The target is the transcriptional repressor TraM: MELEDANVTKKVELRPLIGLTRGLPPTDLETITIDAIRTHRRLVEKADELFQALPETYKTGQACGGPQHIRYIEASIEMHAQMSALNTLYSILGFIPKVVVN

The starting binder is a nanobody (VHH), numbered sequentially along its chain: EVQLVESGGGVVQPGGSLRLSCAASGFVFSFYIMSWVRQAPGKGPEWVSSIDADGDITLYADSVKGRFTISRDNSKNTLYLQMNSLRPEDTALYYCARDKFPGSVETVDVSSQGTLVTVSS

Co-folded model of the target and the binder:
């Protein structure tokens, strides 16, 4: 599969979602996907806020460790995991649904 | 403080090309969906294009599809719009935006001041 591996911009997938969503009506799958989009945005904002609250020596990589740094890392893990789930839902749904602002 | 500063606008002949750049600061750029929005004289804002956080998913308005390319360089905190085969109807103030959700102008949470693109013979 050498030609397939030439595409270095492959997304990470959460493949158990394929089985979990099997047989759902398209409108339910779209609802789940929109909810996942909104959740991902909240996780982005949380991780960004925690990064900005780090001391400057942490932002530059001069310092590491401790409870504040752990909180940021944990938020970042949550955000990336949600993005993997979201990318998989996009693949199952076949399009990116439009999210309306209420 | 969140800042978006764009550049690269100007006057170009029909059929020509321009590349817009947008420098971001005050937030973790690589976390956010980014968009280009334009406003032609006498019209409301129009969504042009969106790109996801890592640059793998791109979306375009039908009016620009095939002619415009959105891209980003997360190492430089910079968003780009390559505009080819420009037409007089592409004349507008172009601004970059940090977006909540792609595909519309109503979801923009931060935008730049804009750079004017004029396509005229």

Every verdict on binding here comes from a predicted interface, so structures and outcomes alike are computed rather than measured.

## Mutant 1: V28T, I57T, K100R

Together, V28T, I57T and K100R score far below the starting design, which serves as the parent until something beats it. In the parent, V28 rests against target D48 and F51, I57 against target K11, Y90 and I96, and K100 against target R41. Both threonines put a hydroxyl into a packing position, but the mutant has no reliable pose and no single change can be blamed.

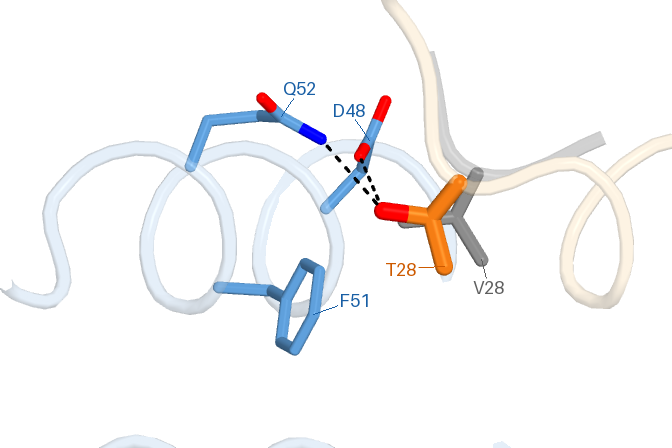
V28T is shown near target D48, F51 and Q52, with the old side chain gray, the new one orange and target residues blue. Only one of the repeated predictions is pictured each time, with dashes for its possible hydrogen bonds; some don't hold up in repeat predictions, and the text doesn't count them.

## Mutant 2: R98H, S104P, D109K

The predicted effect of R98H, S104P and D109K is strongly negative. The parent's R98 lies near target R41, S104 grazes target K98, and D109 forms a salt bridge with R41. Lysine reverses the charge on the binder's side of that bridge, while proline restricts the loop backbone. Either could hurt, though the complex is too uncertain to tell.

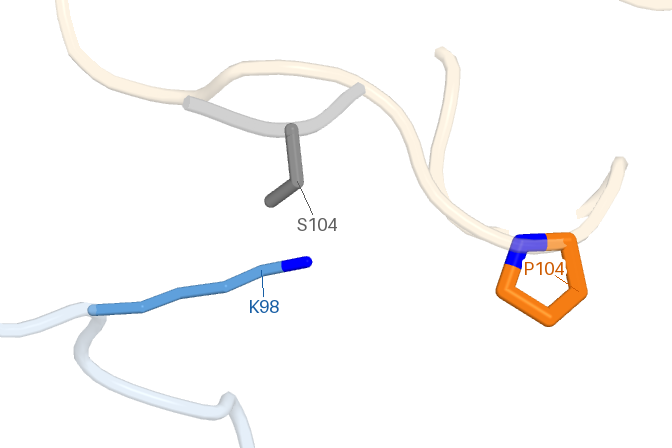
S104P is shown beside target K98, with the mutant laid onto the parent's pose.

## Mutant 3: R98G, D99L

R98G with D99L is heavily disfavored by the calculation. Binder D99 hydrogen-bonds to target R41 through its backbone, which leucine could in principle also do. Removing the neighboring arginine and adding a greasy side chain may reshape the loop that presents this backbone, but there is no trustworthy pose to check.

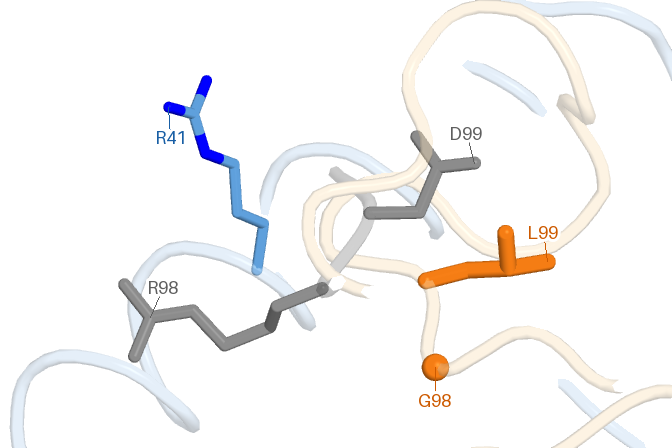
R98G and D99L appear with target R41.

## Mutant 4: F101D

F101D alone is predicted to bind far worse. The parent's ring sits against target I37, R38 and V99, and the mutant cannot be placed with confidence. Aspartate might look like a partner for R38, but the result suggests that this patch rewards nonpolar contact, which a short, strongly hydrated carboxylate cannot supply.

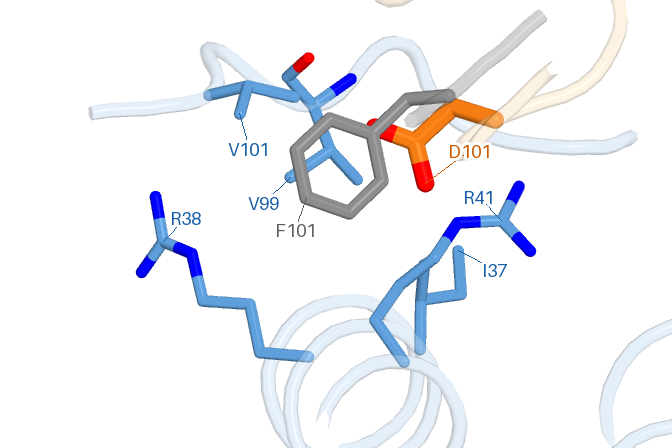
F101D is shown among target I37, R38, R41, V99 and V101.

## Mutant 5: R98H

On its own, R98H scores far below the parent. Binder R98 is close to the positive target R41, so easing that repulsion ought to help, yet no convincing complex emerges. The contacts don't explain this; perhaps the arginine supports the binder's own loop. This change could also be enough to account for mutant 2.

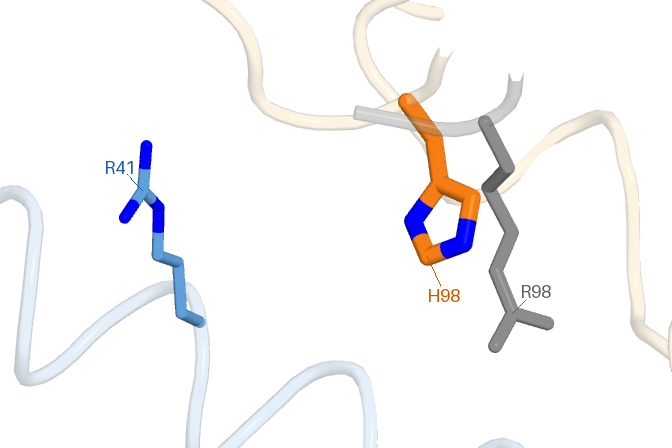
R98H is drawn next to target R41.

## Mutant 6: D56I, D109L

Combining D56I and D109L is computed to be very unfavorable. In the parent, D56 pairs with target K11 and D109 with target R41. Hydrocarbon side chains can form neither salt bridge, which plausibly explains why the mutant finds no dependable pose, although the two losses cannot be separated.

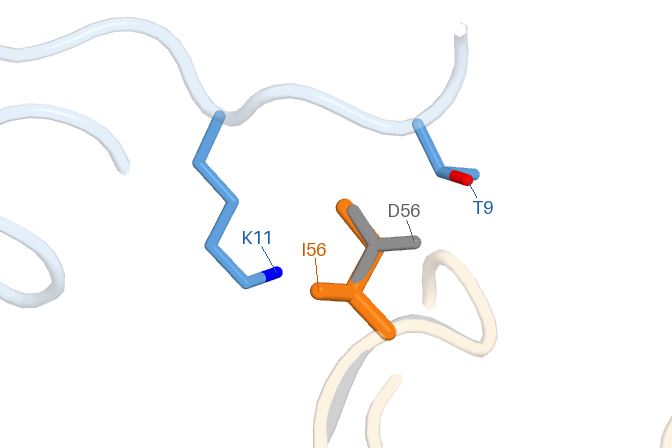
D56I is shown near target T9 and K11, with the mutant laid onto the parent's pose.

## Mutant 7: F101W, S104W

F101W plus S104W has a negative predicted effect. Binder W104 now leans on target K98, which serine only brushed, but W101 keeps just I37 of the target's I37, R38 and V99 patch. Binder Y32 also loses its packing with target R41, and binder I57 with target Y90. The extra bulk seems to cost fit across the interface.

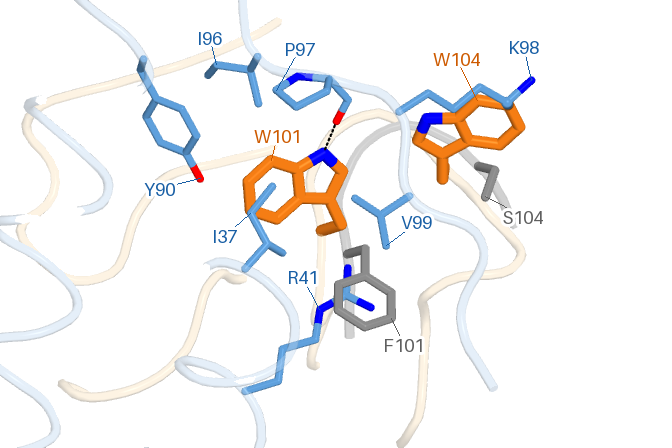
F101W and S104W are shown with target I37, R41, Y90, I96, P97, K98 and V99.

## Mutant 8: V28H, F31W

The calculation strongly disfavors V28H with F31W. The parent's V28 touches target D48 and F51, while its F31 nestles against target A47, D48 and M79. Both replacements are larger and may crowd this helical surface, but that is a guess, since the mutant's placement is unreliable.

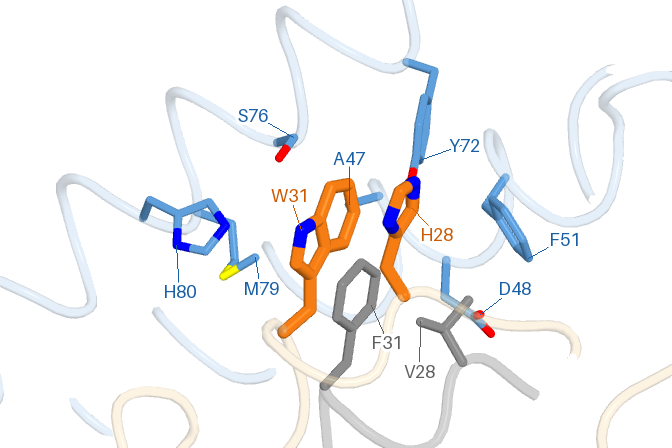
V28H and F31W appear near target A47, D48, F51, Y72, S76, M79 and H80.

## Mutant 9: F27Y, V28T

With F27Y and V28T, the nanobody is predicted to bind much worse. The parent's F27 only skims target D48 and Q52, whereas V28 packs there on D48 and F51 and hydrogen-bonds to D48 through its backbone. Each change looks conservative, yet the pose becomes uncertain, and the old contacts don't reveal why.

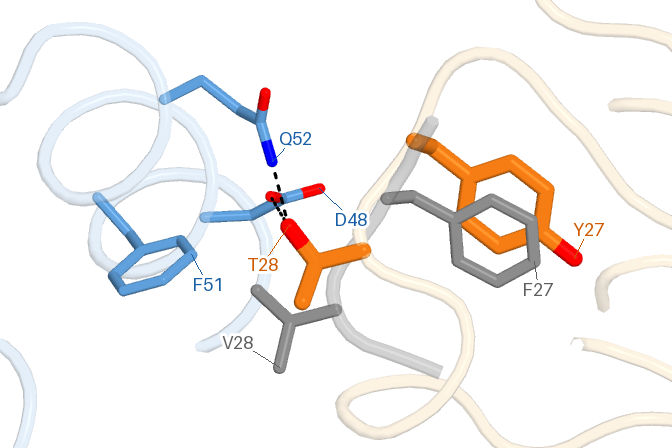
F27Y and V28T are drawn with target D48, F51 and Q52.

## Mutant 10: G26E

G26E scores about level with the parent and is not kept. Like glycine, the glutamate makes only glancing contact with target Q52. Elsewhere, binder D52 loses its salt bridge to target K11 and binder I57 stops packing on that lysine, which suggests that these particular contacts contribute little.

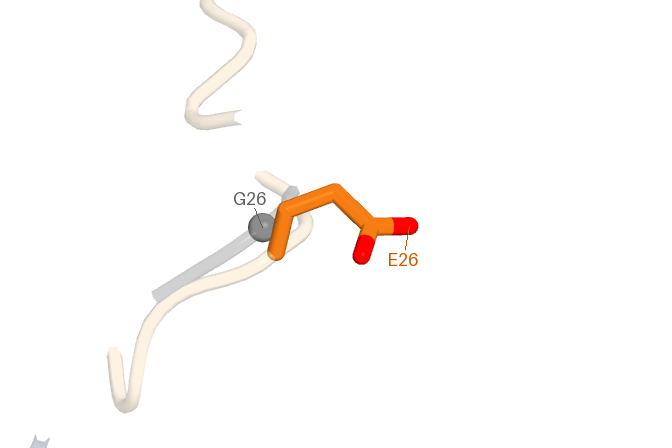
G26E is shown with no target residue close enough to draw.

## Mutant 11: G26S, F27R, F31Y

The set G26S, F27R and F31Y is computed to be highly unfavorable. Binder G26 and F27 hardly reach the target, while tyrosine at 31 adds a hydroxyl to a ring lying against target A47 and M79. Burying that hydroxyl could be costly, or arginine could disturb the binder's loop. Without a credible pose, the cause stays open.

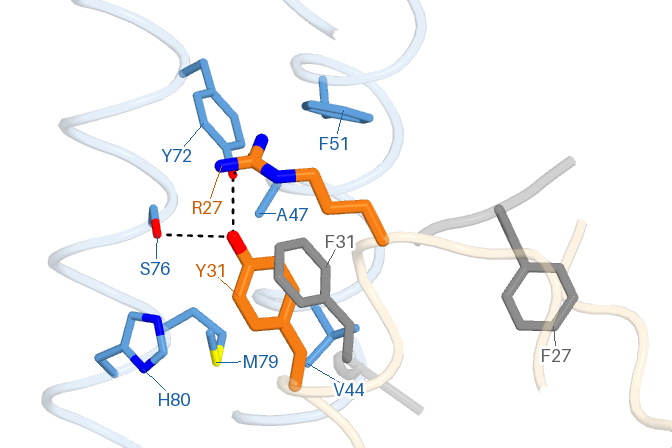
F27R and F31Y are shown with target V44, A47, F51, Y72, S76, M79 and H80.

## Mutant 12: G103Q

The predicted effect of G103Q is positive, and this mutant becomes the parent. Where glycine just brushed target K98, glutamine packs against target M1 and hydrogen-bonds to the backbone of target I96. Its amide probably suits this spot because a loop can leave backbone groups free for a partner, whereas a helix uses most of them internally.

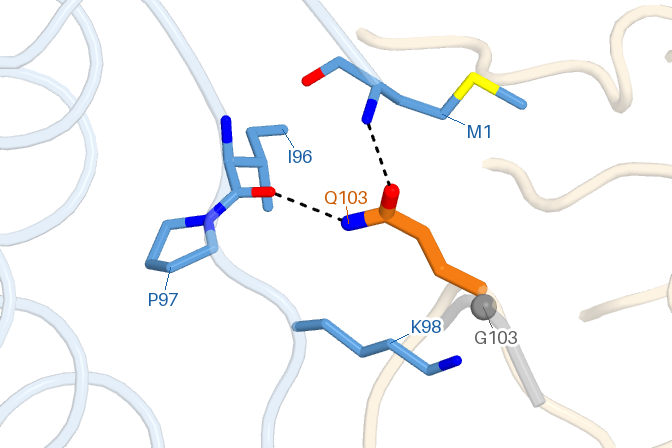
G103Q appears with target M1, I96, P97 and K98.

## Mutant 13: A53E

A53E scores below the new parent. The alanine has no consistent target contact, and the glutamate reaches target M83. An added contact need not help: methionine offers nothing to balance a negative charge, so partly stripping the carboxylate of water may cost more than the packing returns.

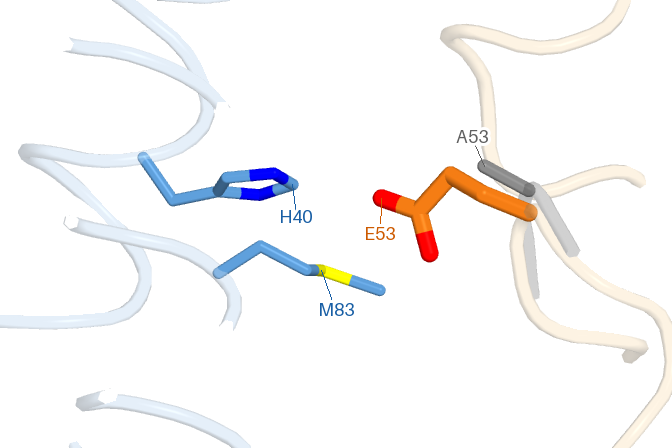
A53E is drawn near target H40 and M83.

## Mutant 14: D109Y

D109Y is predicted to bind far worse. The parent's aspartate forms a salt bridge with target R41 despite sitting near target E45, while tyrosine makes no lasting contact with the target. This single change suggests that the bridge outweighs the nearby repulsion, consistent with mutants 2 and 6, which also lack the aspartate.

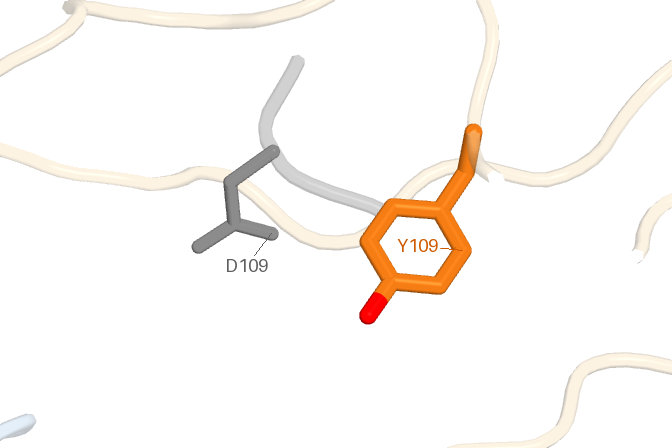
D109Y is shown with the old binder laid onto the new pose and no target residue near enough to draw.

## Mutant 15: V28T, D52Q, K100R

The calculation is roughly neutral on V28T, D52Q and K100R, so the parent stays. Binder T28 keeps the backbone hydrogen bond to target D48 and trades valine's packing for hydrogen bonds to target D48 and Q52. Binder R100 lies against target R41 as lysine did.

The binder's new Q52 gives up the salt bridge to target K11 and only grazes target Y90 and I96. Packing is also lost between binder D56 and target K11, and between binder L59 and target I96. Gains and losses may cancel, and T28 is evidently tolerated in this setting.

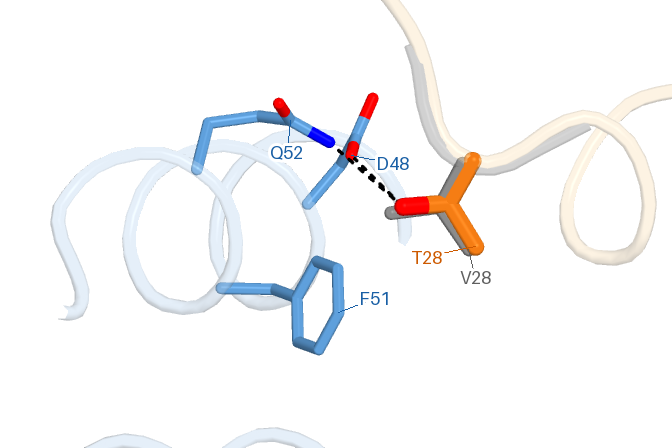
V28T is shown beside target D48, F51 and Q52.

## Mutant 16: V28T, I57W, K100R

V28T, I57W and K100R together are favored by the calculation, and all three carry forward. Binder T28 again hydrogen-bonds to target D48 and Q52, and binder R100 stays against target R41. Binder W57 covers target Y90 and I96 without isoleucine's contact to target K11, and binder D52 loses its bridge to that lysine.

A broad indole should suit this nonpolar patch, and mutants 1 and 15, which share the other two changes, point toward position 57. Neither isolates it, however, because mutant 1 lacks G103Q and mutant 15 includes D52Q.

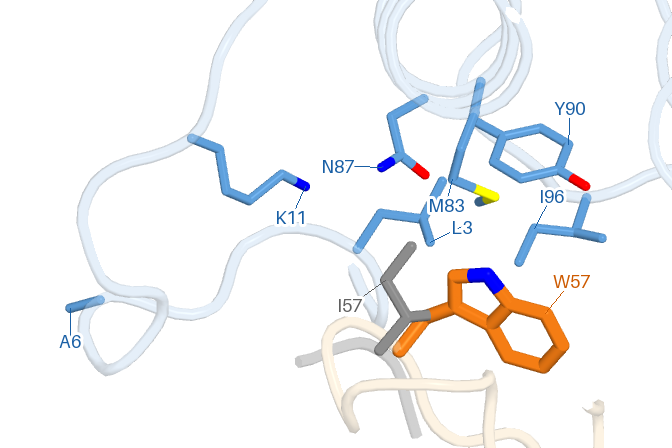
I57W appears among target L3, A6, K11, M83, N87, Y90 and I96.

## Mutant 17: D52Q, P102G

Adding D52Q and P102G is computed to be favorable, giving a new parent. Binder D52 had only a faint contact with target M83, whereas the glutamine packs against target I96. Binder G102 gives up proline's slight touch on I96, but binder W57 gains contact with target G94 and binder Q103 with target K98. Binder D109 is also no longer close to the like-charged target E45.

Unlike in mutant 15, D52Q has no salt bridge to sacrifice, and glycine may let the loop settle. Either change, or both, could be responsible.

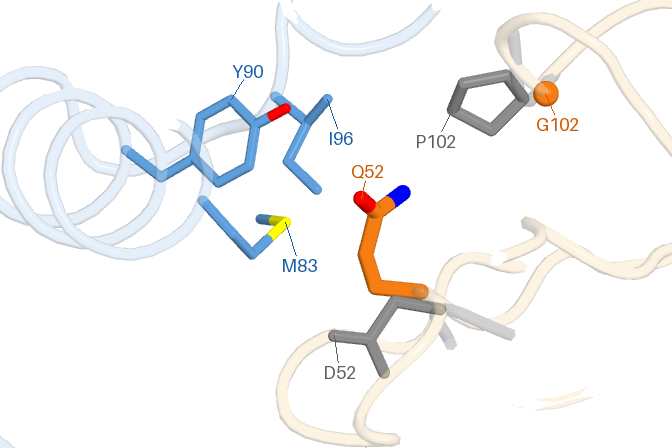
D52Q and P102G are drawn with target M83, Y90 and I96.

## Mutant 18: R100S, F101N

R100S with F101N scores far below the parent. Both new residues hydrogen-bond to target R41, and N101 also bonds to the backbone of target P97 and V99 while packing on target K98 and V99. However, the phenylalanine's packing on target I37, R38, R41 and V101 is gone and the pose shifts. Binder F31 gains target Y72, but binder Y32, Q52 and W57 lose packing on target R41, I96 and G94, respectively. Read alongside F101D, this suggests that polar contacts cannot replace the ring, though R100S may contribute.

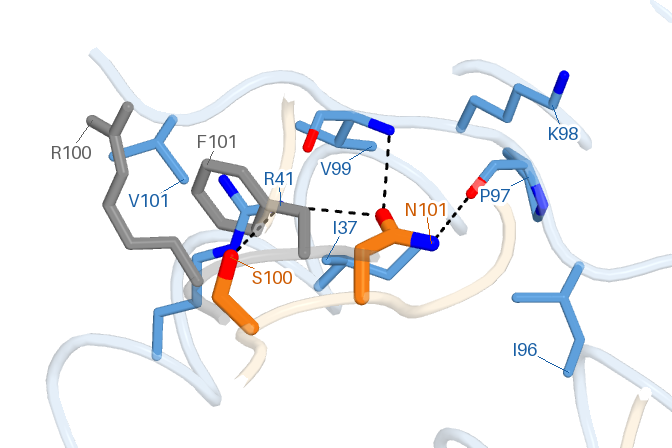
R100S and F101N are shown with target I37, R41, I96, P97, K98, V99 and V101.

## What the predictions favor

The best design is mutant 17, which carries V28T, D52Q, I57W, K100R, P102G and G103Q. It has a confidently modelled interface and is predicted to bind far better than the start.

Its sequence is: EVQLVESGGGVVQPGGSLRLSCAASGFTFSFYIMSWVRQAPGKGPEWVSSIQADGDWTLYADSVKGRFTISRDNSKNTLYLQMNSLRPEDTALYYCARDRFGQSVETVDVSSQGTLVTVSS

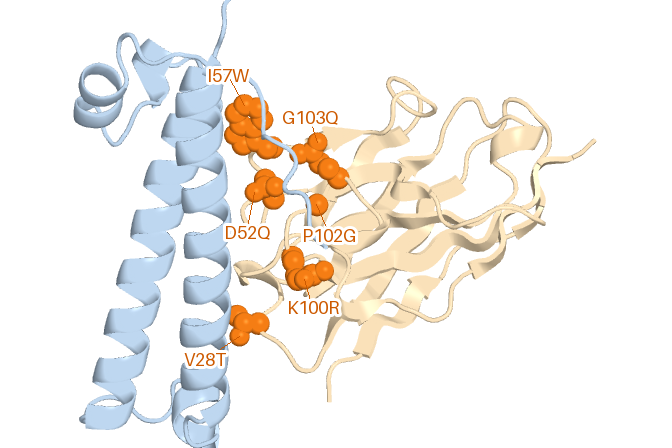
The whole final complex is shown with the target pale blue, the binder pale orange and side chains that differ from the start as orange spheres.

Around target R41, the predictions favor keeping binder F101 against target I37, R38 and V99, and binder D109 in its salt bridge. Binder R98 matters too, despite its charge. Single changes at each of these positions are strongly disfavored. Binder Y32, R100 and the D99 backbone complete the contacts with R41. Near target D48, the favored design keeps aromatic F31 and Y32 and uses a small hydrogen-bonding T28, although these positions are not tested individually.

The predicted gains cluster around target Y90 and the G94 to K98 loop. Here the binder does best with a glutamine at 103 to reach the target backbone and, as parts of combined changes, a large aromatic at 57, a neutral amide at 52 and glycine at 102. Salt bridges to target K11 appear dispensable in this design. The calculations argue against a small polar residue at binder 101, paired tryptophans at 101 and 104, glutamate at 53 beside target M83, and giving up the binder's R98 or D109.